Designing a minibinder for a Halorhodospira nucleotidyltransferase domain-containing protein

The target is a nucleotidyltransferase domain-containing protein from Halorhodospira.

Target sequence: MAETPAKPQHNSNYQRLRTQRAQAARDRVLPLAHEALGRLQKLGVEARVTGSLARGTFHERSDVDFLIIRLPDEELRYRLERVIEETMDGIPFDVVYLDEVSHPELRRRFLEAARDRSNLA

Starting binder: DEERRIRRLIKLLIDYLEHPPDEEAEEMRELLFDPEFMEEMVEEFSGADPDLLEEFIEEVESNPDLSPKGKEILLKFFKELYKRYKARQ

All structures here are computed models, and the effects on binding are estimates that no experiment has tested.

Q: What do His19Gly, in a binder loop, and Glu44Leu, in helix 3, do to the starting design?

A: They are predicted to be very harmful, so the start remains our reference. His19 originally lies against target Arg55 and hydrogen-bonds to it, while Glu44 only grazes the target. The variant cannot be placed reliably, so blaming the lost histidine is only an inference.

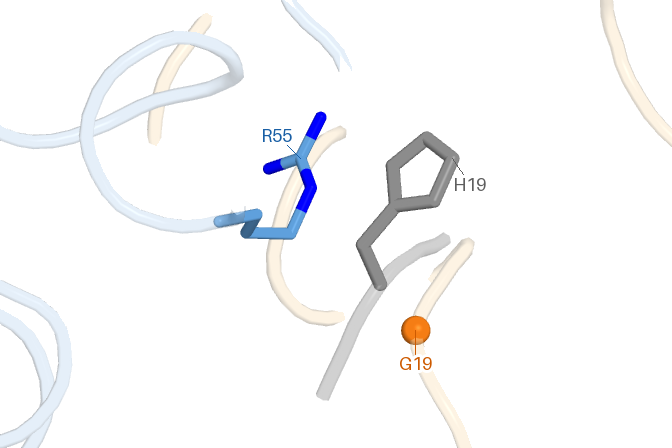
His19Gly overlaid on the reference pose near Arg55, with the old side chain gray, the new residue orange and the target blue. Here and below, any dashes link polar atoms that lie close in one sampled model; a bond that most other predictions lack is treated as absent in the text.

Q: How does the binder fare with Arg5Ile in helix 1 and Leu31Ile in helix 2?

A: This step is expected to enhance affinity and becomes the reference. Position 5 still touches target Glu100. Ile31 keeps leucine's contacts with target His103 and Glu105 and adds Leu106 and Arg109. That broader packing may outweigh three salt bridges lost from helix 1.

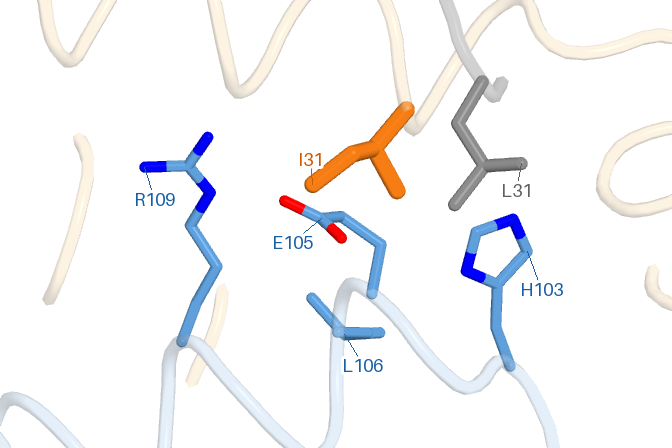
Leu31Ile beside target His103, Glu105, Leu106 and Arg109.

Q: What follows from Glu24Gln in helix 2 and Glu40Asp in helix 3?

A: The pair is predicted to destabilize the complex and is dropped. Neutral Gln24 gives up a salt bridge to target Arg55, and Asp40, perhaps too short, loses the hydrogen bond to target Ser102.

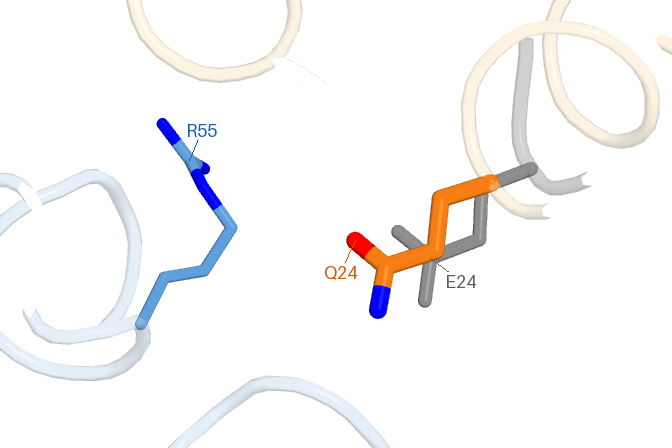
Glu24Gln near target Arg55.

Q: Suppose we introduce two tyrosines, Leu12Tyr in helix 1 and Met28Tyr in helix 2?

A: Affinity is expected to fall sharply, and the reference stands. Tyr12 keeps leucine's target partners, Thr50, Asp65, Val96 and Phe110, and adds hydrogen bonds to the target backbone. Tyr28 reaches target Arg109 as well as Leu106. Yet binder Arg8 and Leu13 lose packing, suggesting that the bulky rings unseat helix 1.

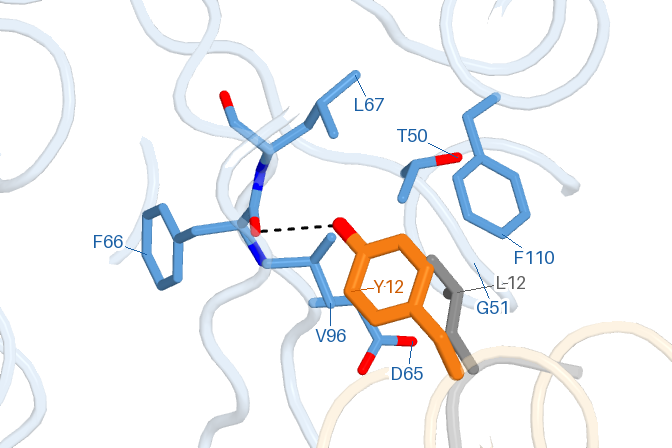
Leu12Tyr among target Thr50, Asp65, Phe66, Leu67, Val96 and Phe110.

Q: What about Leu9Ile in helix 1 with Glu27Met in helix 2?

A: These edits are predicted to be harmless but offer no clear gain, so neither is kept. Position 9 trades target Phe110 for Val101, another hydrophobic partner. Met27 rests against target Arg109, where glutamate forms a salt bridge.

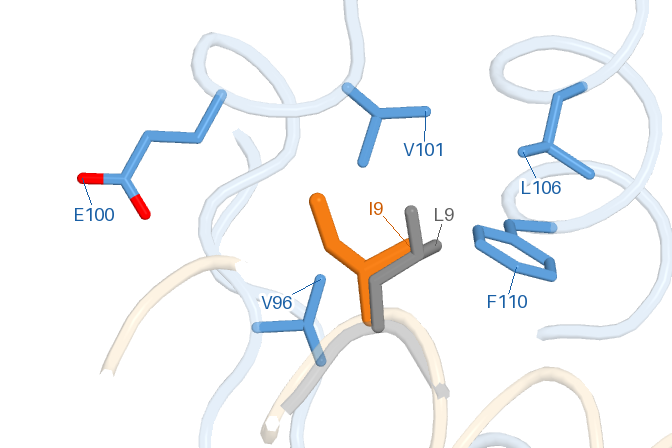
Leu9Ile near target Val101 and Phe110.

Q: How do Ile5Arg and Asp15Gly in helix 1 combine with Glu27Asp?

A: Together they are predicted to be damaging and are set aside. Arg5 still meets target Glu100, and Asp27 preserves the bridge to target Arg109. Gly15 gains a backbone hydrogen bond to target Arg55 but loses aspartate's contacts with Gly51 and Ser52. Binder Tyr16 also loses contacts, so this end of the helix may loosen.

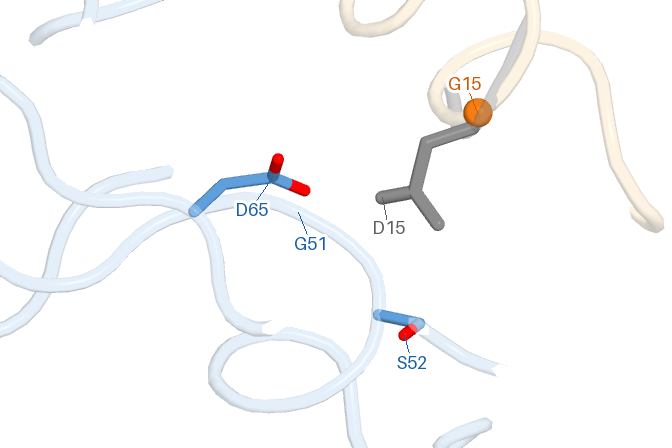
Asp15Gly beside target Gly51, Ser52 and Asp65.

Q: What would you expect from Ile31Tyr and Glu40Leu?

A: They are predicted to destabilize the complex greatly, leaving the reference unchanged. Tyr31 gains a backbone hydrogen bond with target His103 but loses Arg109, perhaps because a flat ring fits less well than isoleucine. Leu40 has no polar side chain to keep the hydrogen bond to target Ser102.

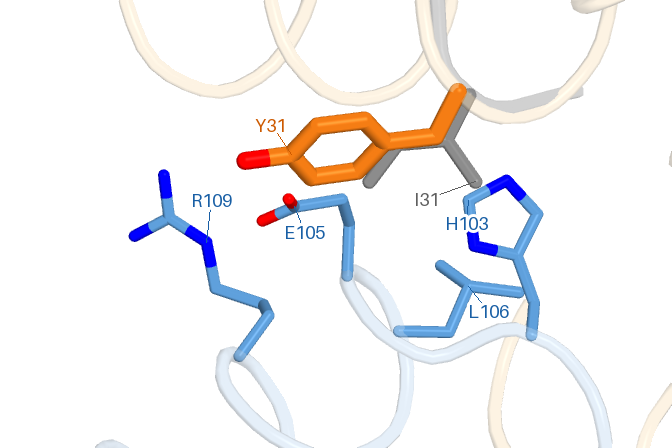
Ile31Tyr with target His103, Glu105, Leu106 and Arg109.

Q: And Lys11Arg in helix 1, with Glu18Phe in the following loop?

A: This step is expected to reduce affinity and is discarded. Arg11 keeps lysine's charge but not its salt bridge to target Asp63. Phe18 leans on target His59 without glutamate's hydrogen bond. Either polar loss could matter.

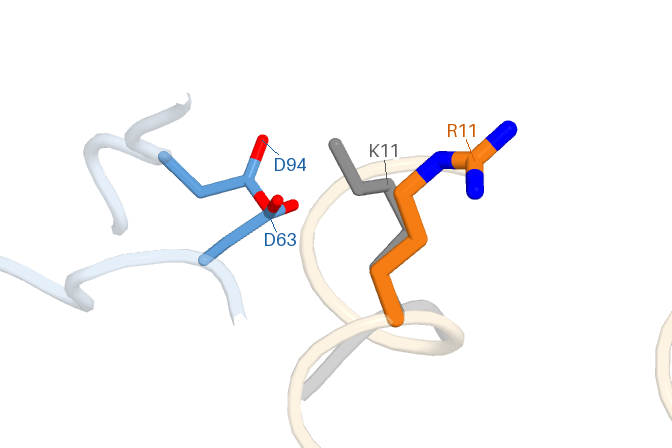
Lys11Arg near target Asp63 and Asp94.

Q: What happens with Arg8Gly in helix 1, Pro21Leu in the loop, and Glu24Tyr?

A: The trio is predicted to be severely damaging and is rejected. Gly8 loses arginine's salt bridge to target Glu81 and its hydrogen bond to the backbone of Val95, on a target strand. Tyr24 loses the bridge to target Arg55, while position 21 has little contact to lose. Glycine may also weaken the helix.

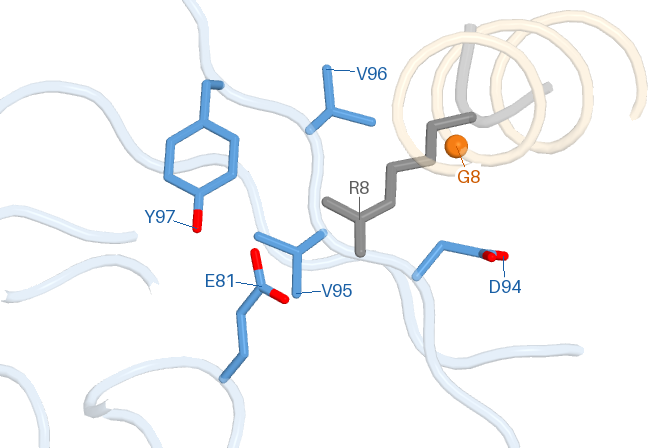
Arg8Gly facing target Glu81, Asp94 and Val95.

Q: Where do Leu12Val and the binder loop edit Asp65Glu take us?

A: To a large expected drop in affinity, so the reference holds. Binder Glu65 retains contact with target His59 and Arg61, whereas the shorter Val12 no longer reaches target Thr50. Its binder neighbors Lys11 and Leu13 lose contacts too, suggesting a less well seated helix.

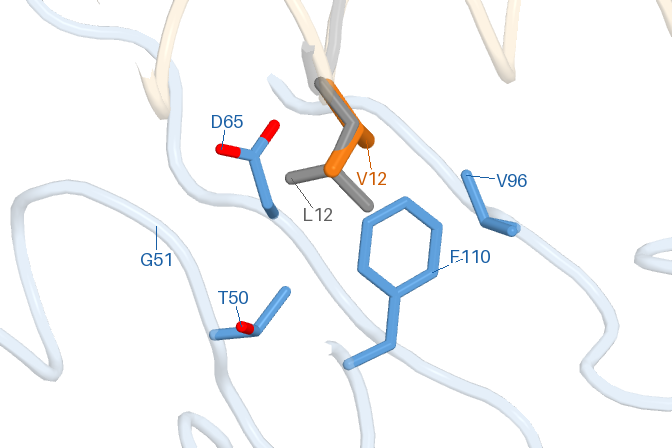
Leu12Val among target Thr50, Asp65, Val96 and Phe110.

Q: What comes of Leu13Thr and Asp15Val, both in helix 1?

A: They are predicted to be advantageous and give us a new reference. Thr13 loses most of leucine's packing against target Leu106 and Phe110. Val15 gives up hydrogen bonds to target Ser52 but touches target Asp65 without aspartate's charge repulsion. Glycine also removes that charge, so valine's packing may matter too. The binder shifts, however, with Arg8 moving from target Glu81 to Glu100, and neither edit can take sole credit.

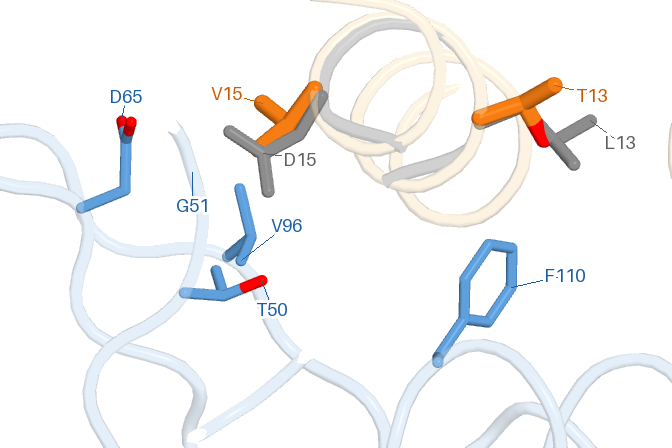
Asp15Val and Leu13Thr near target Asp65 and Phe110, with the old binder overlaid on the new pose.

Q: How do Pro21Gly and Ile31Asp compare with this reference?

A: They are predicted to be very harmful and are not kept. Pro21 only brushes target Arg55, but Ile31 nestles against target Glu105, Leu106 and Arg109. No dependable pose emerges for the variant, though a carboxylate plausibly sits badly beside a glutamate and a leucine.

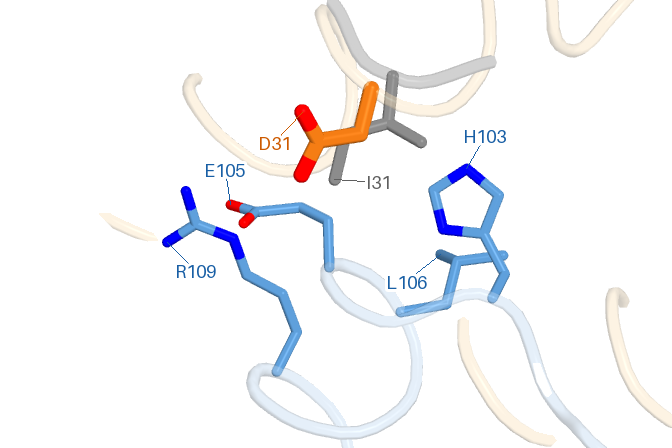
Ile31Asp overlaid on the reference pose near target Glu105, Leu106 and Arg109.

Q: What if Leu9Ile returns, alongside Tyr16Leu in helix 1 and Glu40Gln?

A: This combination is predicted to stabilize the complex and becomes the reference. Ile9 keeps target Val101 and Phe110. Leu16 releases target Arg109 but stays against Phe110 and Ala113, and Gln40 restores the hydrogen bond to target Ser102. The binder shifts again, returning Arg8 to target Glu81 and Val95. The recovered polar contacts may explain the gain.

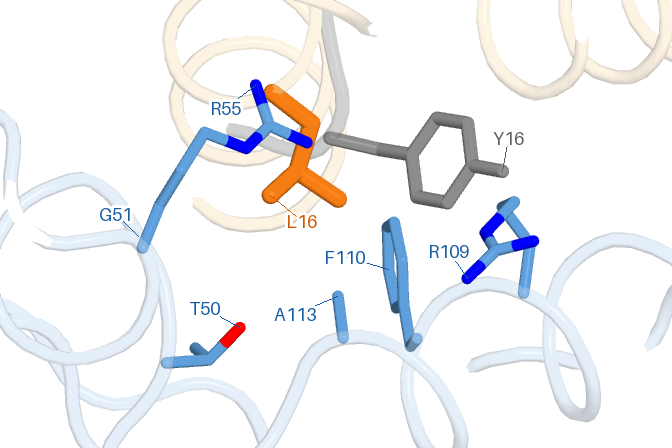
Tyr16Leu beside target Arg55, Arg109, Phe110 and Ala113.

Q: What is the effect of Leu12Met with Leu16Val?

A: It is predicted to be harmful, so both leucines stay. Met12 exchanges target Asp65 for Leu67. Val16 keeps target Phe110 but loses Ala113 and the backbone hydrogen bond with Arg55, so it may be too short for this site.

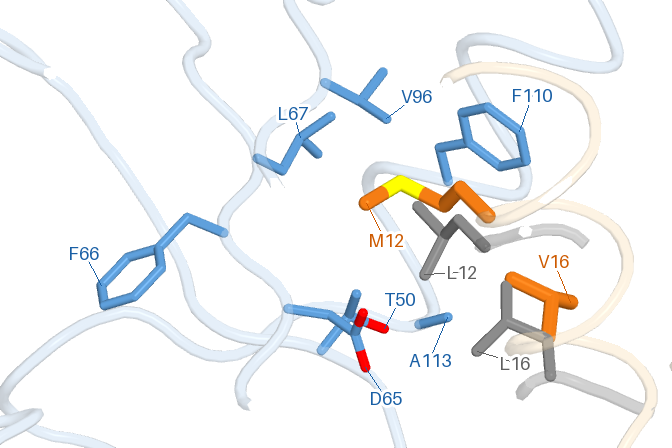
Leu12Met and Leu16Val near target Leu67, Val96, Phe110 and Ala113.

Q: How about Ile5Arg with Ile9Val?

A: These edits are expected to reduce affinity and are left behind. Arg5 still touches target Glu100, so its contacts explain little. Val9, one carbon smaller, keeps target Phe110 but loses Val101. Binder Asp65 also loses its salt bridge to target Arg61.

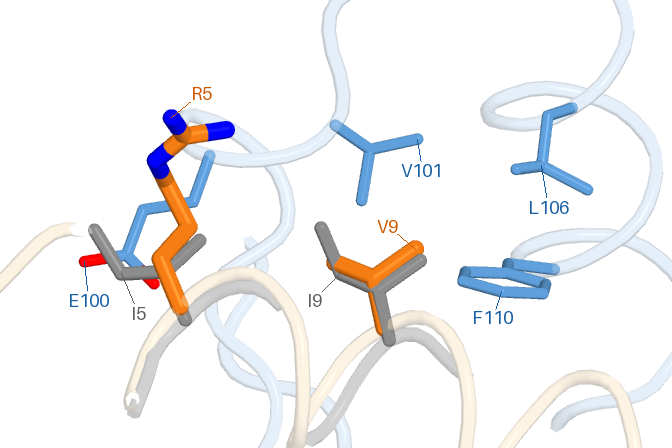
Ile9Val and Ile5Arg near target Glu100, Val101 and Phe110.

Q: What do Arg8Glu, Ile9Phe and Leu16Ile do together?

A: They are predicted to destabilize the complex severely, and the reference stays. The variant has no trustworthy pose to inspect. Glu8 would face target Glu81 with a like charge, and the other edits might disturb packing around target Phe110.

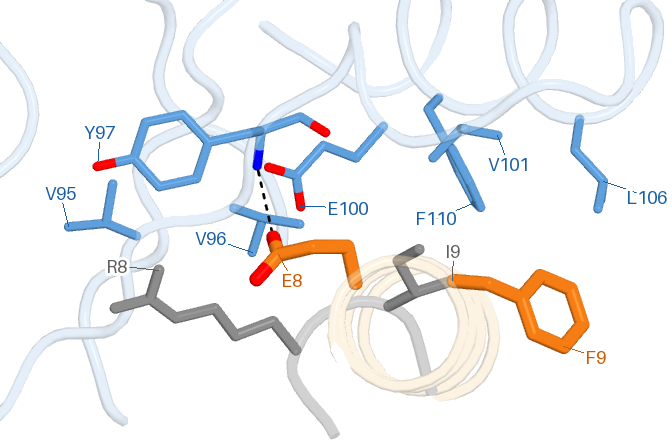
Arg8Glu and Ile9Phe with target Val95, Val101 and Phe110.

Q: Suppose we make Leu12Ile and His19Asp?

A: The step is predicted to be highly damaging and is not adopted. Ile12 touches the same target residues as leucine, so contacts reveal no fault there. Asp19 loses histidine's packing against target Thr57 and its backbone hydrogen bond with Arg55, which may contribute.

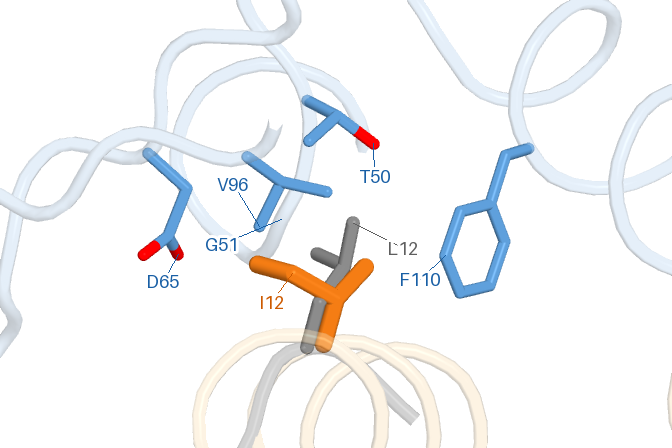
Leu12Ile among target Thr50, Asp65, Val96 and Phe110.

Q: What follows from Lys11Thr and Gln40Tyr?

A: Reduced affinity is expected, and the reference is retained. Position 11 only skims target Asp94 either way. Tyr40 loses glutamine's hydrogen bond to target Ser102, the more visible candidate for a cause.

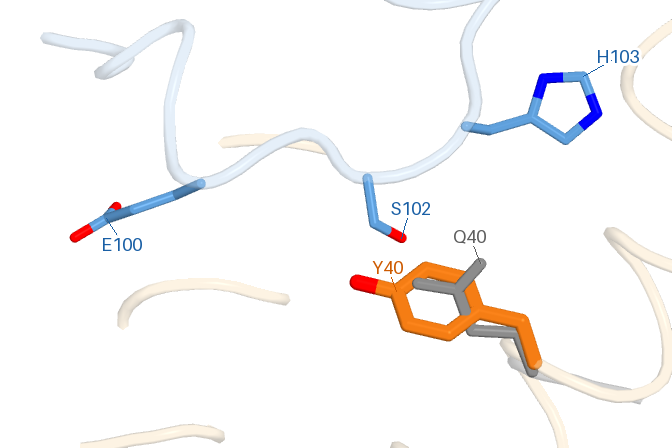
Gln40Tyr near target Glu100, Ser102 and His103.

The best design carries Arg5Ile, Leu9Ile, Leu13Thr, Asp15Val, Tyr16Leu, Leu31Ile and Glu40Gln, which together are expected to enhance affinity greatly over the start.

Final binder: DEERIIRRIIKLTIVLLEHPPDEEAEEMREILFDPEFMEQMVEEFSGADPDLLEEFIEEVESNPDLSPKGKEILLKFFKELYKRYKARQ

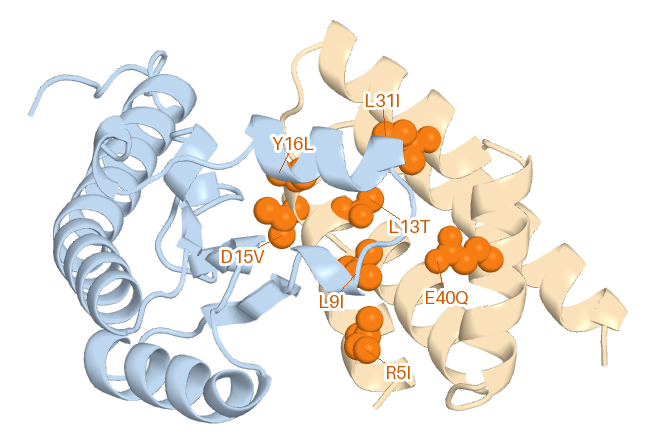
The final complex, with the target pale blue, the binder pale orange and the changed side chains as orange spheres.

The predictions favor an aliphatic face on binder helix 1, with Ile9, Leu12 and Leu16 gathered around target Phe110, and an uncharged valine at position 15. In helix 2, they favor Met28 and Ile31 against target Leu106 and Arg109. Polar binder residues surround this packing: Arg8 pairs with target Glu81, His19 and Glu24 engage target Arg55, and Gln40 reaches target Ser102.

Because every step combines edits, individual preferences remain inferences. With that caution, the predictions argue against replacing binder Arg8, Leu12 or His19, shrinking positions 9 or 16 to valine, placing aspartate or tyrosine at 31, or giving position 40 a side chain that misses the hydrogen bond to target Ser102.